The target is a thioredoxin family protein, and the binder is a nanobody of 125 residues.

Target sequence: MNVGIVFFGASWCRPCKAAWPLTQRMAEEFGVALDYVDVEYGDNRANDVTAIPTVRAYDEHGDMVAEIRGNVSQGQLDAFFGELS

Starting nanobody: QVQLQESGGGLVQAGGSLRLSCAASGRTSRIRAMGWFRQAPGKEREFVATIVLSSGNAYYTDSVKGRFTISRDNAKNTVYLQMNSLKPDDTAVYYCAAQNFITLNPYRPSDVAYWGQGTQVTVSS

A model of the two together, with the target as the first chain:
């Protein structure tokens, strides 16, 4: 599947600090684009984000096709990226 | 538009088994996961199980693990819930649910794009 990944976080979010580098490694391993979006800085993609960290995959049409909300662990990232391949 | 048609509900004694089916029709190409929620009287609708249609990977709420098995037949746009070792606490209306995205969290009712009409499952002691 051809997808782009967005990580939603904030500078004050301690779980985001742990999850971001894990997400970066997975995106690099799978060869997919990854954006960091700070939920406080006006990006419309964050409008319906209800917890951080949140990781979303979007297809080439801009539709969300997968999501992890809140607790972003290595195990969840493994399963998330596994469903995208 | 998508329609979900459940079947297979009924009355069964504790320890018994039932198999639910849910067939999807209409514009099904965006459906990425299908599964089941249930609602007991006086309670909120709760997640039971889901299957990712592309991979066949299944995810369950803790109270049904080991007793319920969800499966799919993608050629028929249908999912099945095999419910074994049924308990009175499993009594509920079971709703088929379809989602346009995959999540690794338990699905919330708000994640569901399409609902079935529900089928009653009653487990007597």
């Amino acid at each position: 599947m051809n997808v782009g990944i967005v990580f939603f976080g904030a500078s004050w979010c301690r779980p985001c600090k742990a999850a971001w580098p894990l997400t970066q490694r997975m995106a690099e391993e799978f060869g997919v684009a990854l954006d960091y979006v700070d939920v406080e800085y006006g990006d419309n993609r964050a409008n319906d984000v209800t917890a951080i960290p949140t990781v979303r995959a979007y297809d080439e049409h801009g539709d969300m096709v997968a999501e992890i909300r809140g607790n972003v662990s290595q195990g969840q990232l493994d399963a998330f990226f596994g469903e995208l391949s | 538009q998508v329609q979900l048609q459940e079947s297979g509900g009924g009355l069964v004694q504790a320890g018994g088994s039932l198999r639910l089916s849910c067939a999807a029709s209409g514009r099904t190409s965006r459906i990425r996961a299908m599964g089941w929620f249930r609602q007991a009287p006086g309670k909120e609708r709760e997640f039971v199980a889901t299957i990712v249609l592309s991979s066949g990977n299944a995810y369950y709420t803790d109270s049904v693990k080991g007793r319920f098995t969800i499966s799919r037949d993608n050629a028929k746009n249908t999912v099945y819930l095999q419910m074994n070792s049924l308990k009175p606490d499993d009594t509920a209306v079971y709703y088929c649910a379809a989602q346009n995205f995959i999540t690794l969290n338990p699905y919330r009712p708000s994640d569901v794009a399409y609902w079935g009409q529900g089928t009653q499952v009653t487990v007597s002691s």

The site is an exposed strand of the target, running from Val65 to Arg69, with its flanking loops and a neighboring helix that carries Ala79, Phe80 and Glu83. Numbering is sequential along each chain and follows no antibody scheme. All structures and binding effects described here are predicted by computation, and none has been measured.

The nanobody's CDR3 lies along the strand, where its Ile102 and Leu104 form backbone hydrogen bonds with the target. CDR2 gathers around target Glu83, and Arg30 in CDR1 forms a salt bridge with target Asp63. Each variant makes one or more swaps in the working design, the best nanobody so far, and is compared with it.

The first variant, R32I, replaces a CDR1 arginine that rests against target Val65. The swap is predicted to weaken binding greatly. No reliable bound arrangement emerges, so there are no new contacts to explain the loss. Isoleucine might seem a natural partner for valine, but its branched shape may sit poorly in this loop.

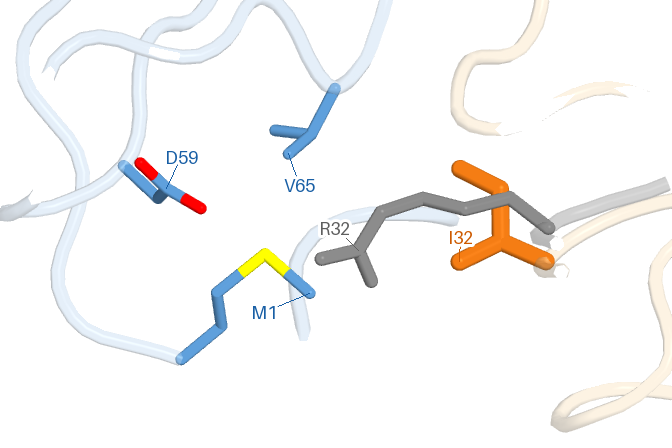
R32I beside target Met1, Asp59 and Val65, with the old side chain in gray, the new one in orange and target residues in blue. Here and below, any dashes link polar atoms that lie close in one sampled model; a bond that most other predictions lack is treated as absent in the text.

F101L changes the CDR3 phenylalanine that lies across target Met64, Val65 and Glu67. Predicted binding weakens sharply. Leucine reaches Met64, Val65 and Ala66 but not Glu67, and the nanobody's Thr103 loses its hydrogen bond to the Glu67 backbone. A new salt bridge from Arg32 to target Asp59 does not compensate. Both side chains are hydrophobic, so the flat shape of the ring is probably what matters.

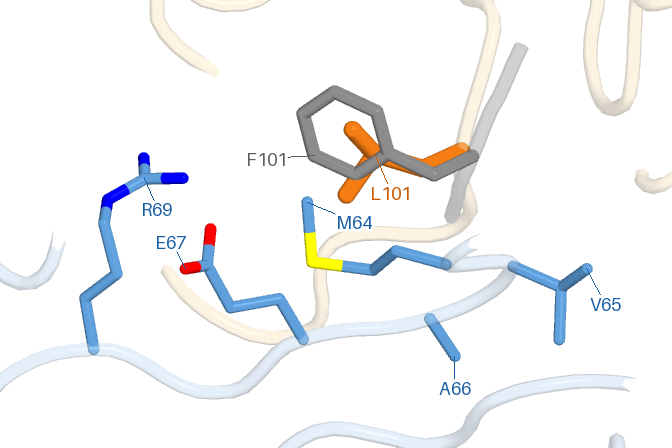
F101L with target Met64, Val65, Ala66, Glu67 and Arg69.

In CDR3, Arg108 presses against target Arg69, putting like charges close together. R108T is predicted to leave binding about the same. Threonine only grazes Arg69, and the nanobody's Leu104 gains contact with target Ile68. Relief from repulsion may be offset by lost packing, and the working design keeps its arginine.

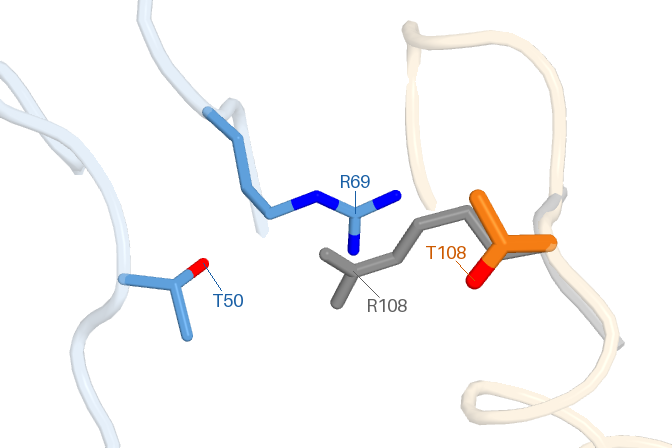
R108T with target Thr50 and Arg69.

V52N/S55R/R108E alters Val52, which touches target Glu83, Ser55, which hydrogen bonds to it, and Arg108 beside target Arg69. Together the swaps are predicted to weaken binding greatly. Asn52 hydrogen bonds to Glu83, Arg55 leans on Glu83 while bonding to the backbone of target Gly82, and Glu108 hardly meets Arg69. Neither new charge forms a salt bridge, a reminder that opposite charges also need suitable geometry. The loss cannot be assigned to any one swap.

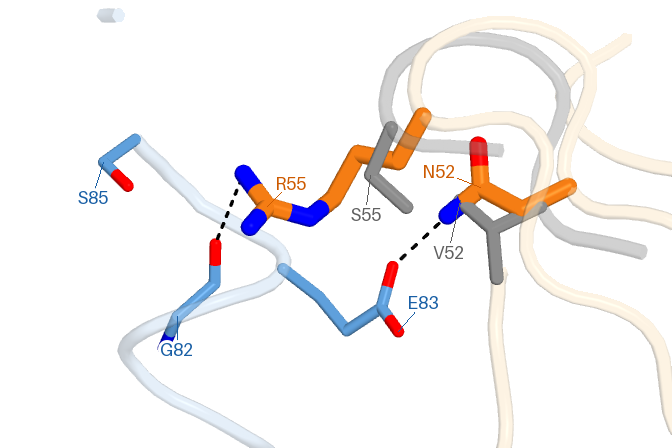
S55R and V52N with target Gly82, Glu83 and Ser85.

T103H replaces the CDR3 threonine that hydrogen bonds to the backbone of target Glu67. A large weakening of binding is predicted. Histidine makes only glancing contact with Glu67, although Arg32 again gains a salt bridge to target Asp59. The rigid ring may be unable to place a polar atom where the strand can use it.

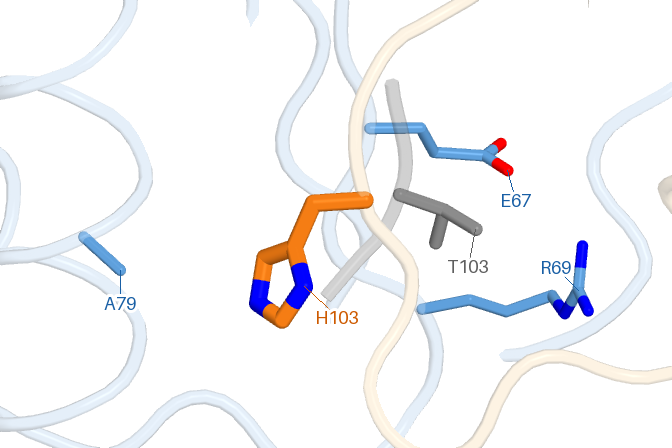
T103H with target Glu67, Arg69 and Ala79.

N100L/F101W/R108L changes Asn100, which brushes target Met64 and Val65, along with Phe101 on the strand and Arg108 beside target Arg69. This variant is predicted to weaken binding severely. Tryptophan retains Met64 and Val65 but misses Glu67, and both leucines make scant contact. The nanobody's Thr103 and Asn105 lose their hydrogen bonds to the target backbone. The larger ring may unsettle the loop, though the swaps are not separated here.

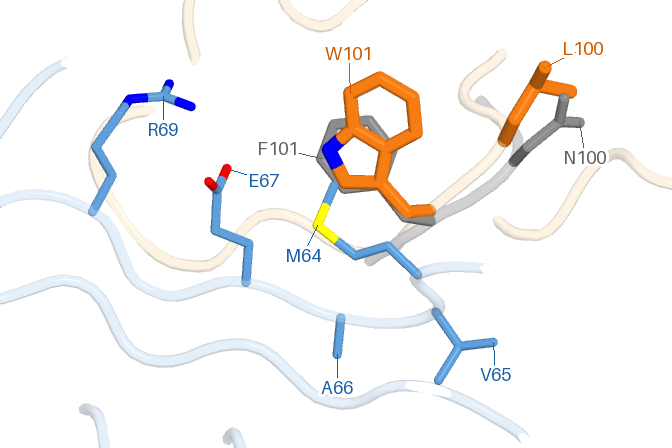
F101W and N100L with target Met64, Val65, Ala66, Glu67 and Arg69.

N100W/T103R/R108Q again changes the lightly engaged Asn100 and the Arg108 next to target Arg69, this time with Thr103, which bonds to the target's Glu67 backbone. The combination is expected to weaken binding greatly. Trp100 skims target Met64, Gln108 has no lasting contact, and Arg103 lies against Arg69. Trading a hydrogen bond for a new pairing of positive charges is a plausible cause, but the other swaps may contribute.

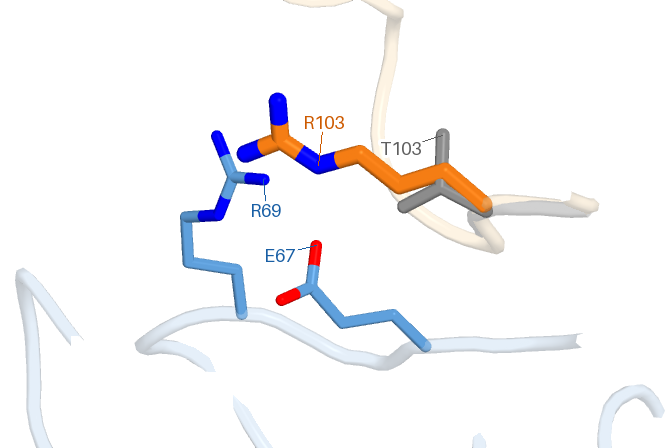
T103R with target Glu67 and Arg69.

N100L/R108T replaces the asparagine at the edge of target Met64 and Val65 and the arginine against target Arg69. Predicted binding is essentially unchanged, and the working design stays as it is. Both new side chains touch those same neighbors only lightly. Since Leu100 is tolerated here, suspicion in the earlier N100L/F101W/R108L shifts toward the tryptophan, although position 108 also differs.

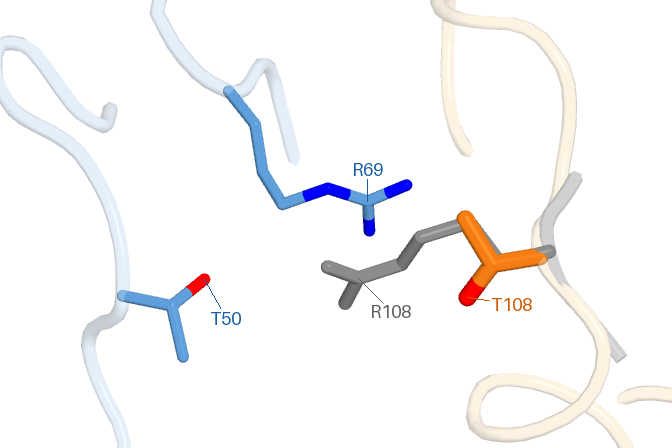
R108T with target Thr50 and Arg69.

N57F/F101S/R108E removes the CDR2 asparagine that hydrogen bonds to target Glu83, the ring over target Met64 and Val65, and the arginine beside target Arg69. The swaps are predicted to weaken binding drastically, and the nanobody finds no dependable placement. Phenylalanine cannot supply the side-chain hydrogen bond and serine cannot cover the hydrophobic patch, so helix and strand contacts may be failing together.

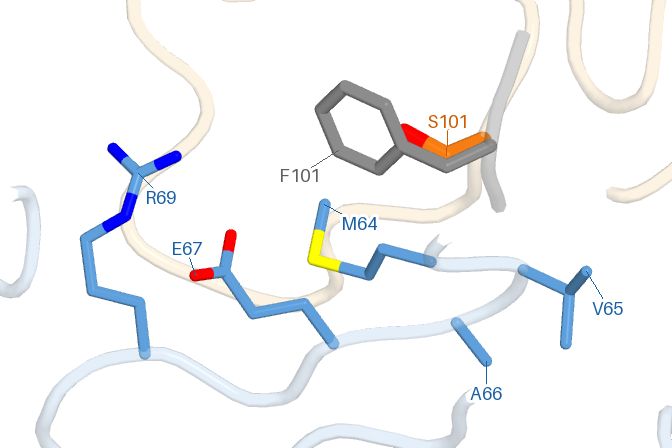
F101S with target Met64, Val65, Ala66, Glu67 and Arg69.

F101Y adds a hydroxyl to the ring lying over target Met64, Val65 and Glu67. Little change in binding is predicted, and phenylalanine stays. Tyrosine keeps Met64 and Val65 but gives up Glu67. In the nanobody, Thr103 and Asn105 lose their hydrogen bonds to the target backbone, and Ile102 loses contact with target Glu83. Some of these losses also accompany leucine and tryptophan, so they cannot alone explain those results. A ring of phenylalanine's size seems the more important feature.

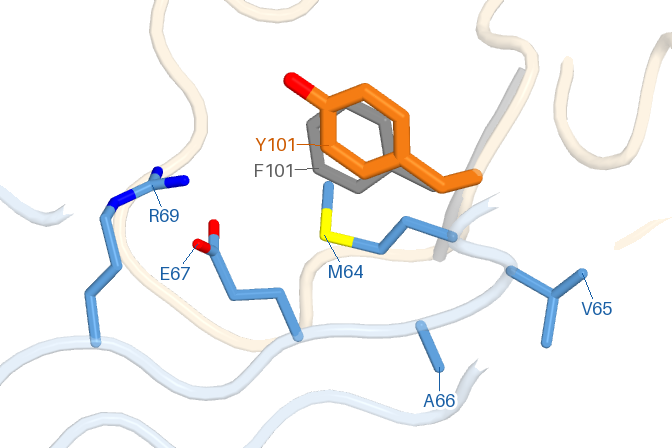
F101Y with target Met64, Val65, Ala66, Glu67 and Arg69.

Y107P replaces a CDR3 tyrosine that has no persistent contact with the target. The swap is predicted to strengthen binding, and it enters the working design. Proline also stays off the target, while the nanobody's Leu104 gains contact with target Ile68. That contact appeared without benefit in R108T, so it is an incomplete explanation. Proline restricts the backbone and may help hold CDR3 in its bound shape.

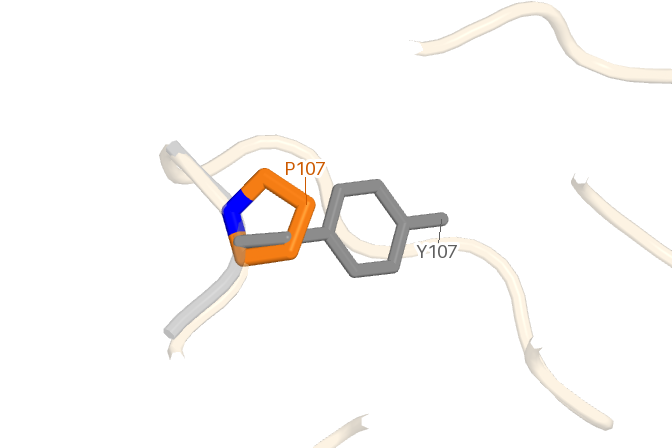
Y107P, with no target residue close enough to be drawn.

T103Q/R108I acts on Thr103, which in the new working design only grazes target Glu67 and Arg69, and on Arg108, still against Arg69. The pair is predicted to strengthen binding, and both swaps are carried forward. Gln103 lies against both target residues, hydrogen bonding to Glu67 and to the Arg69 backbone. Ile108 keeps contact with Arg69 without a like charge, while the nanobody's Asn105 stops resting on it. Glutamine's flexible, neutral amide and isoleucine's hydrophobic bulk both look well suited, but their contributions cannot be separated.

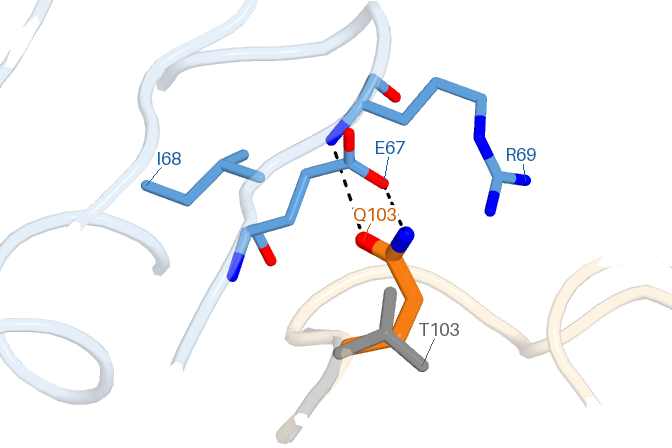
T103Q with target Glu67, Ile68 and Arg69.

R32S/N57T shortens the arginine touching target Val65 and replaces the asparagine bonded to target Glu83. Binding is predicted to weaken greatly. Ser32 makes no lasting contact, and Thr57 scarcely reaches Glu83. The nanobody's Val52 also comes off Glu83, and Gln103 loses part of its hold on the strand, although Asn105 regains contact with target Arg69. The disturbance thus appears to spread beyond the swapped positions.

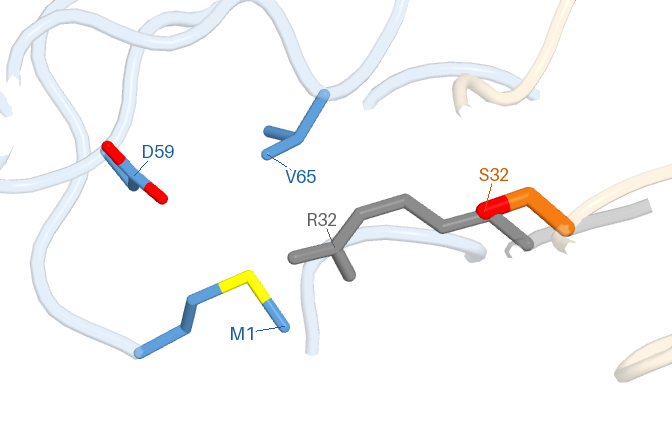
R32S with target Met1, Asp59 and Val65.

F101L returns in the updated working design, where Phe101 still covers target Met64, Val65 and Glu67. Once more, the prediction is a large weakening of binding. Leucine holds Met64 and Val65, but the nanobody's Gln103 and Ile108 both lose their grip on target Arg69, even as Asn105 settles against it. Seeing this outcome in both backgrounds supports the inference that the ring helps seat CDR3.

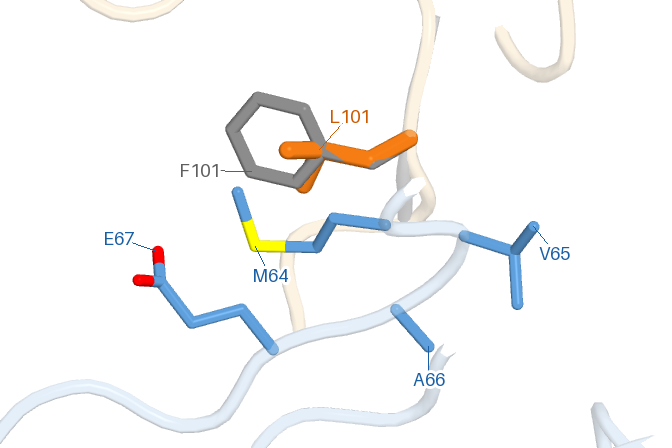
F101L with target Met64, Val65, Ala66 and Glu67.

R32S alone removes the arginine that rests on target Val65. It is predicted to make no appreciable difference to binding and is not adopted. Serine has no lasting target contact, so the arginine's contact seems dispensable here. This points to N57T, alone or in combination, as the trouble in R32S/N57T. It also suggests that R32I suffers from what isoleucine introduces, though that variant has a different CDR3.

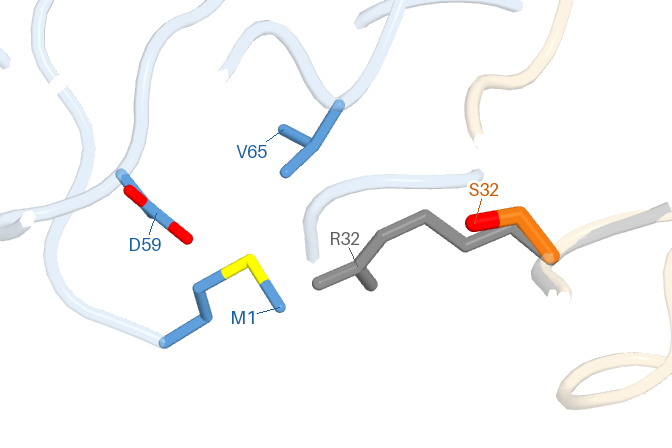
R32S with target Met1, Asp59 and Val65.

F101E/Q103W replaces the ring over target Met64 and Val65 and the glutamine bonded to target Glu67 and Arg69. These swaps are predicted to weaken binding greatly. Glu101 stays by Met64 and Val65, but Trp103 now makes backbone hydrogen bonds with Val65 and Glu67 and reaches target Ile68, Ala79, Phe80 and Glu83. That resembles the former role of the nanobody's Ile102 and Leu104, suggesting that the loop has slipped along the strand. In CDR1, Arg30 loses its salt bridge and Arg32 leaves Val65. Extensive tryptophan contacts apparently do not make up for the rearrangement.

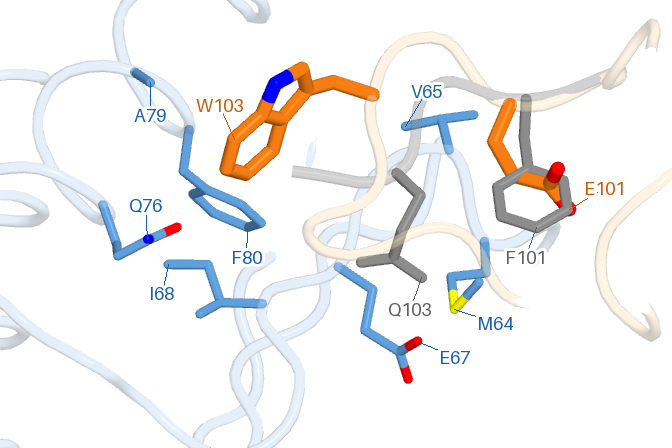
Q103W and F101E, with the old binder laid onto the new pose, beside target Met64, Val65, Glu67, Ile68, Gln76, Ala79 and Phe80.

Q99M/N100K/P106S changes a set of peripheral CDR3 residues: Gln99 has no regular target contact, Asn100 brushes target Met64 and Val65, and Pro106 brushes target Arg69. The variant is predicted to strengthen binding and becomes the working design. Met99 stays off the target, Lys100 grazes Met64, and Ser106 grazes Arg69. These contacts do not explain the gain. Loop shape or added positive charge near an acidic surface might contribute, but no swap is isolated.

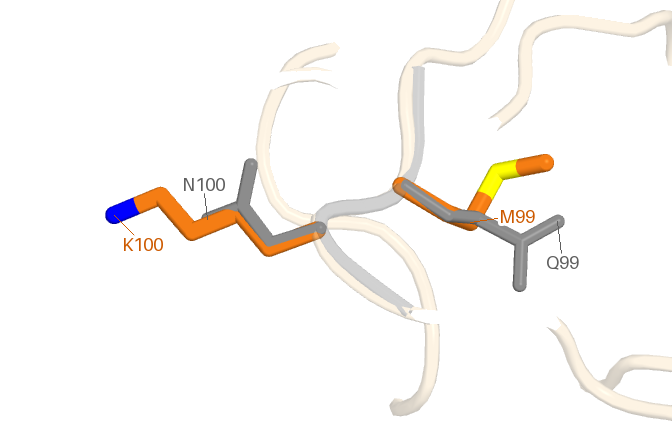
N100K and Q99M, with no target residue close enough to be drawn.

N57I/I108V replaces Asn57, which touches and hydrogen bonds to target Glu83, and trims Ile108, which lies against target Arg69. The pair is predicted to weaken binding, so the working design stands. Both new side chains make only faint contact, and the nanobody's Tyr59 also loses its hydrogen bond to Glu83. Disruption of the polar cluster around that glutamate is a likely cause, though the shorter valine may share responsibility.

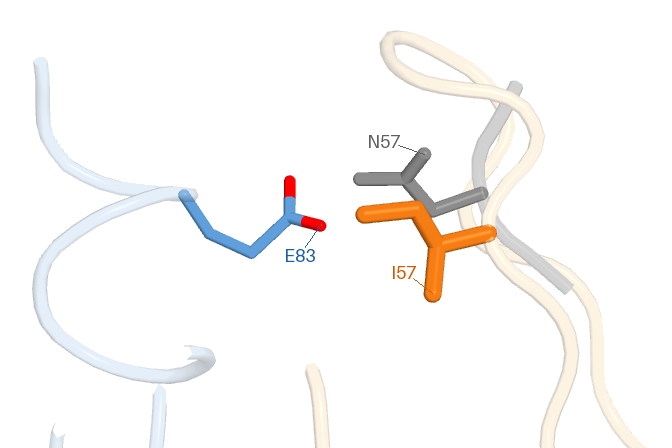
N57I with target Glu83.

The best design overall carries Q99M/N100K/T103Q/P106S/Y107P/R108I, all in CDR3. It is predicted to bind far more strongly than the starting nanobody, and its modelled interface is a confident one.

Final nanobody: QVQLQESGGGLVQAGGSLRLSCAASGRTSRIRAMGWFRQAPGKEREFVATIVLSSGNAYYTDSVKGRFTISRDNAKNTVYLQMNSLKPDDTAVYYCAAMKFIQLNSPIPSDVAYWGQGTQVTVSS

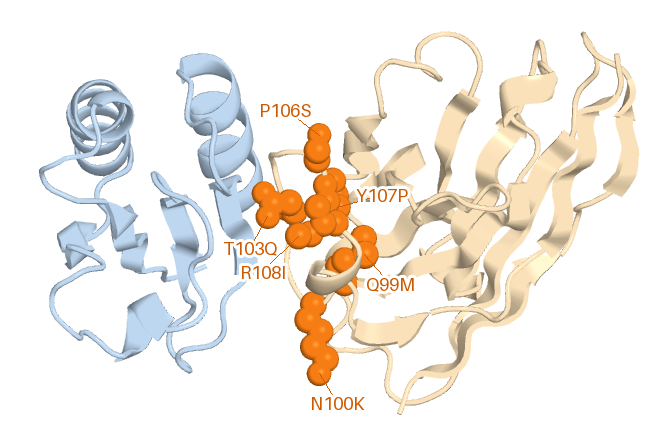
The whole final complex, with the target in pale blue, the binder in pale orange and the side chains that differ from the start as orange spheres.

For this target, the predictions favor a CDR3 that pairs with the exposed strand. Nanobody Ile102 and Leu104 supply the backbone hydrogen bonds, while their hydrophobic side chains meet target Ala66, Ala79, Phe80 and Glu83. Position 101 needs a phenylalanine-sized ring over target Met64 and Val65, with tyrosine tolerated and leucine disfavored. The preferred arrangement near target Glu67 and Arg69 combines a neutral, flexible glutamine at 103 with isoleucine at 108, supported by a hydrogen bond from Asn105 and a salt bridge from Asp111. Proline is favored at 107, as is the combination of Met99, Lys100 and Ser106, despite little direct contact.

At the helix, the predictions favor keeping the nanobody's Ser55, Asn57 and Tyr59 as hydrogen-bond donors to target Glu83, with Val52 alongside. In CDR1, Arg30 pairs with target Asp63, and Arg32 ends up paired with target Asp59, though serine is tolerated at 32 in an earlier working design. The predictions argue against isoleucine at 32 and histidine at 103. Less certainly, because these swaps appear only in combinations, they also argue against arginine or tryptophan at 103, tryptophan or small or charged residues at 101, and giving up the asparagine at 57.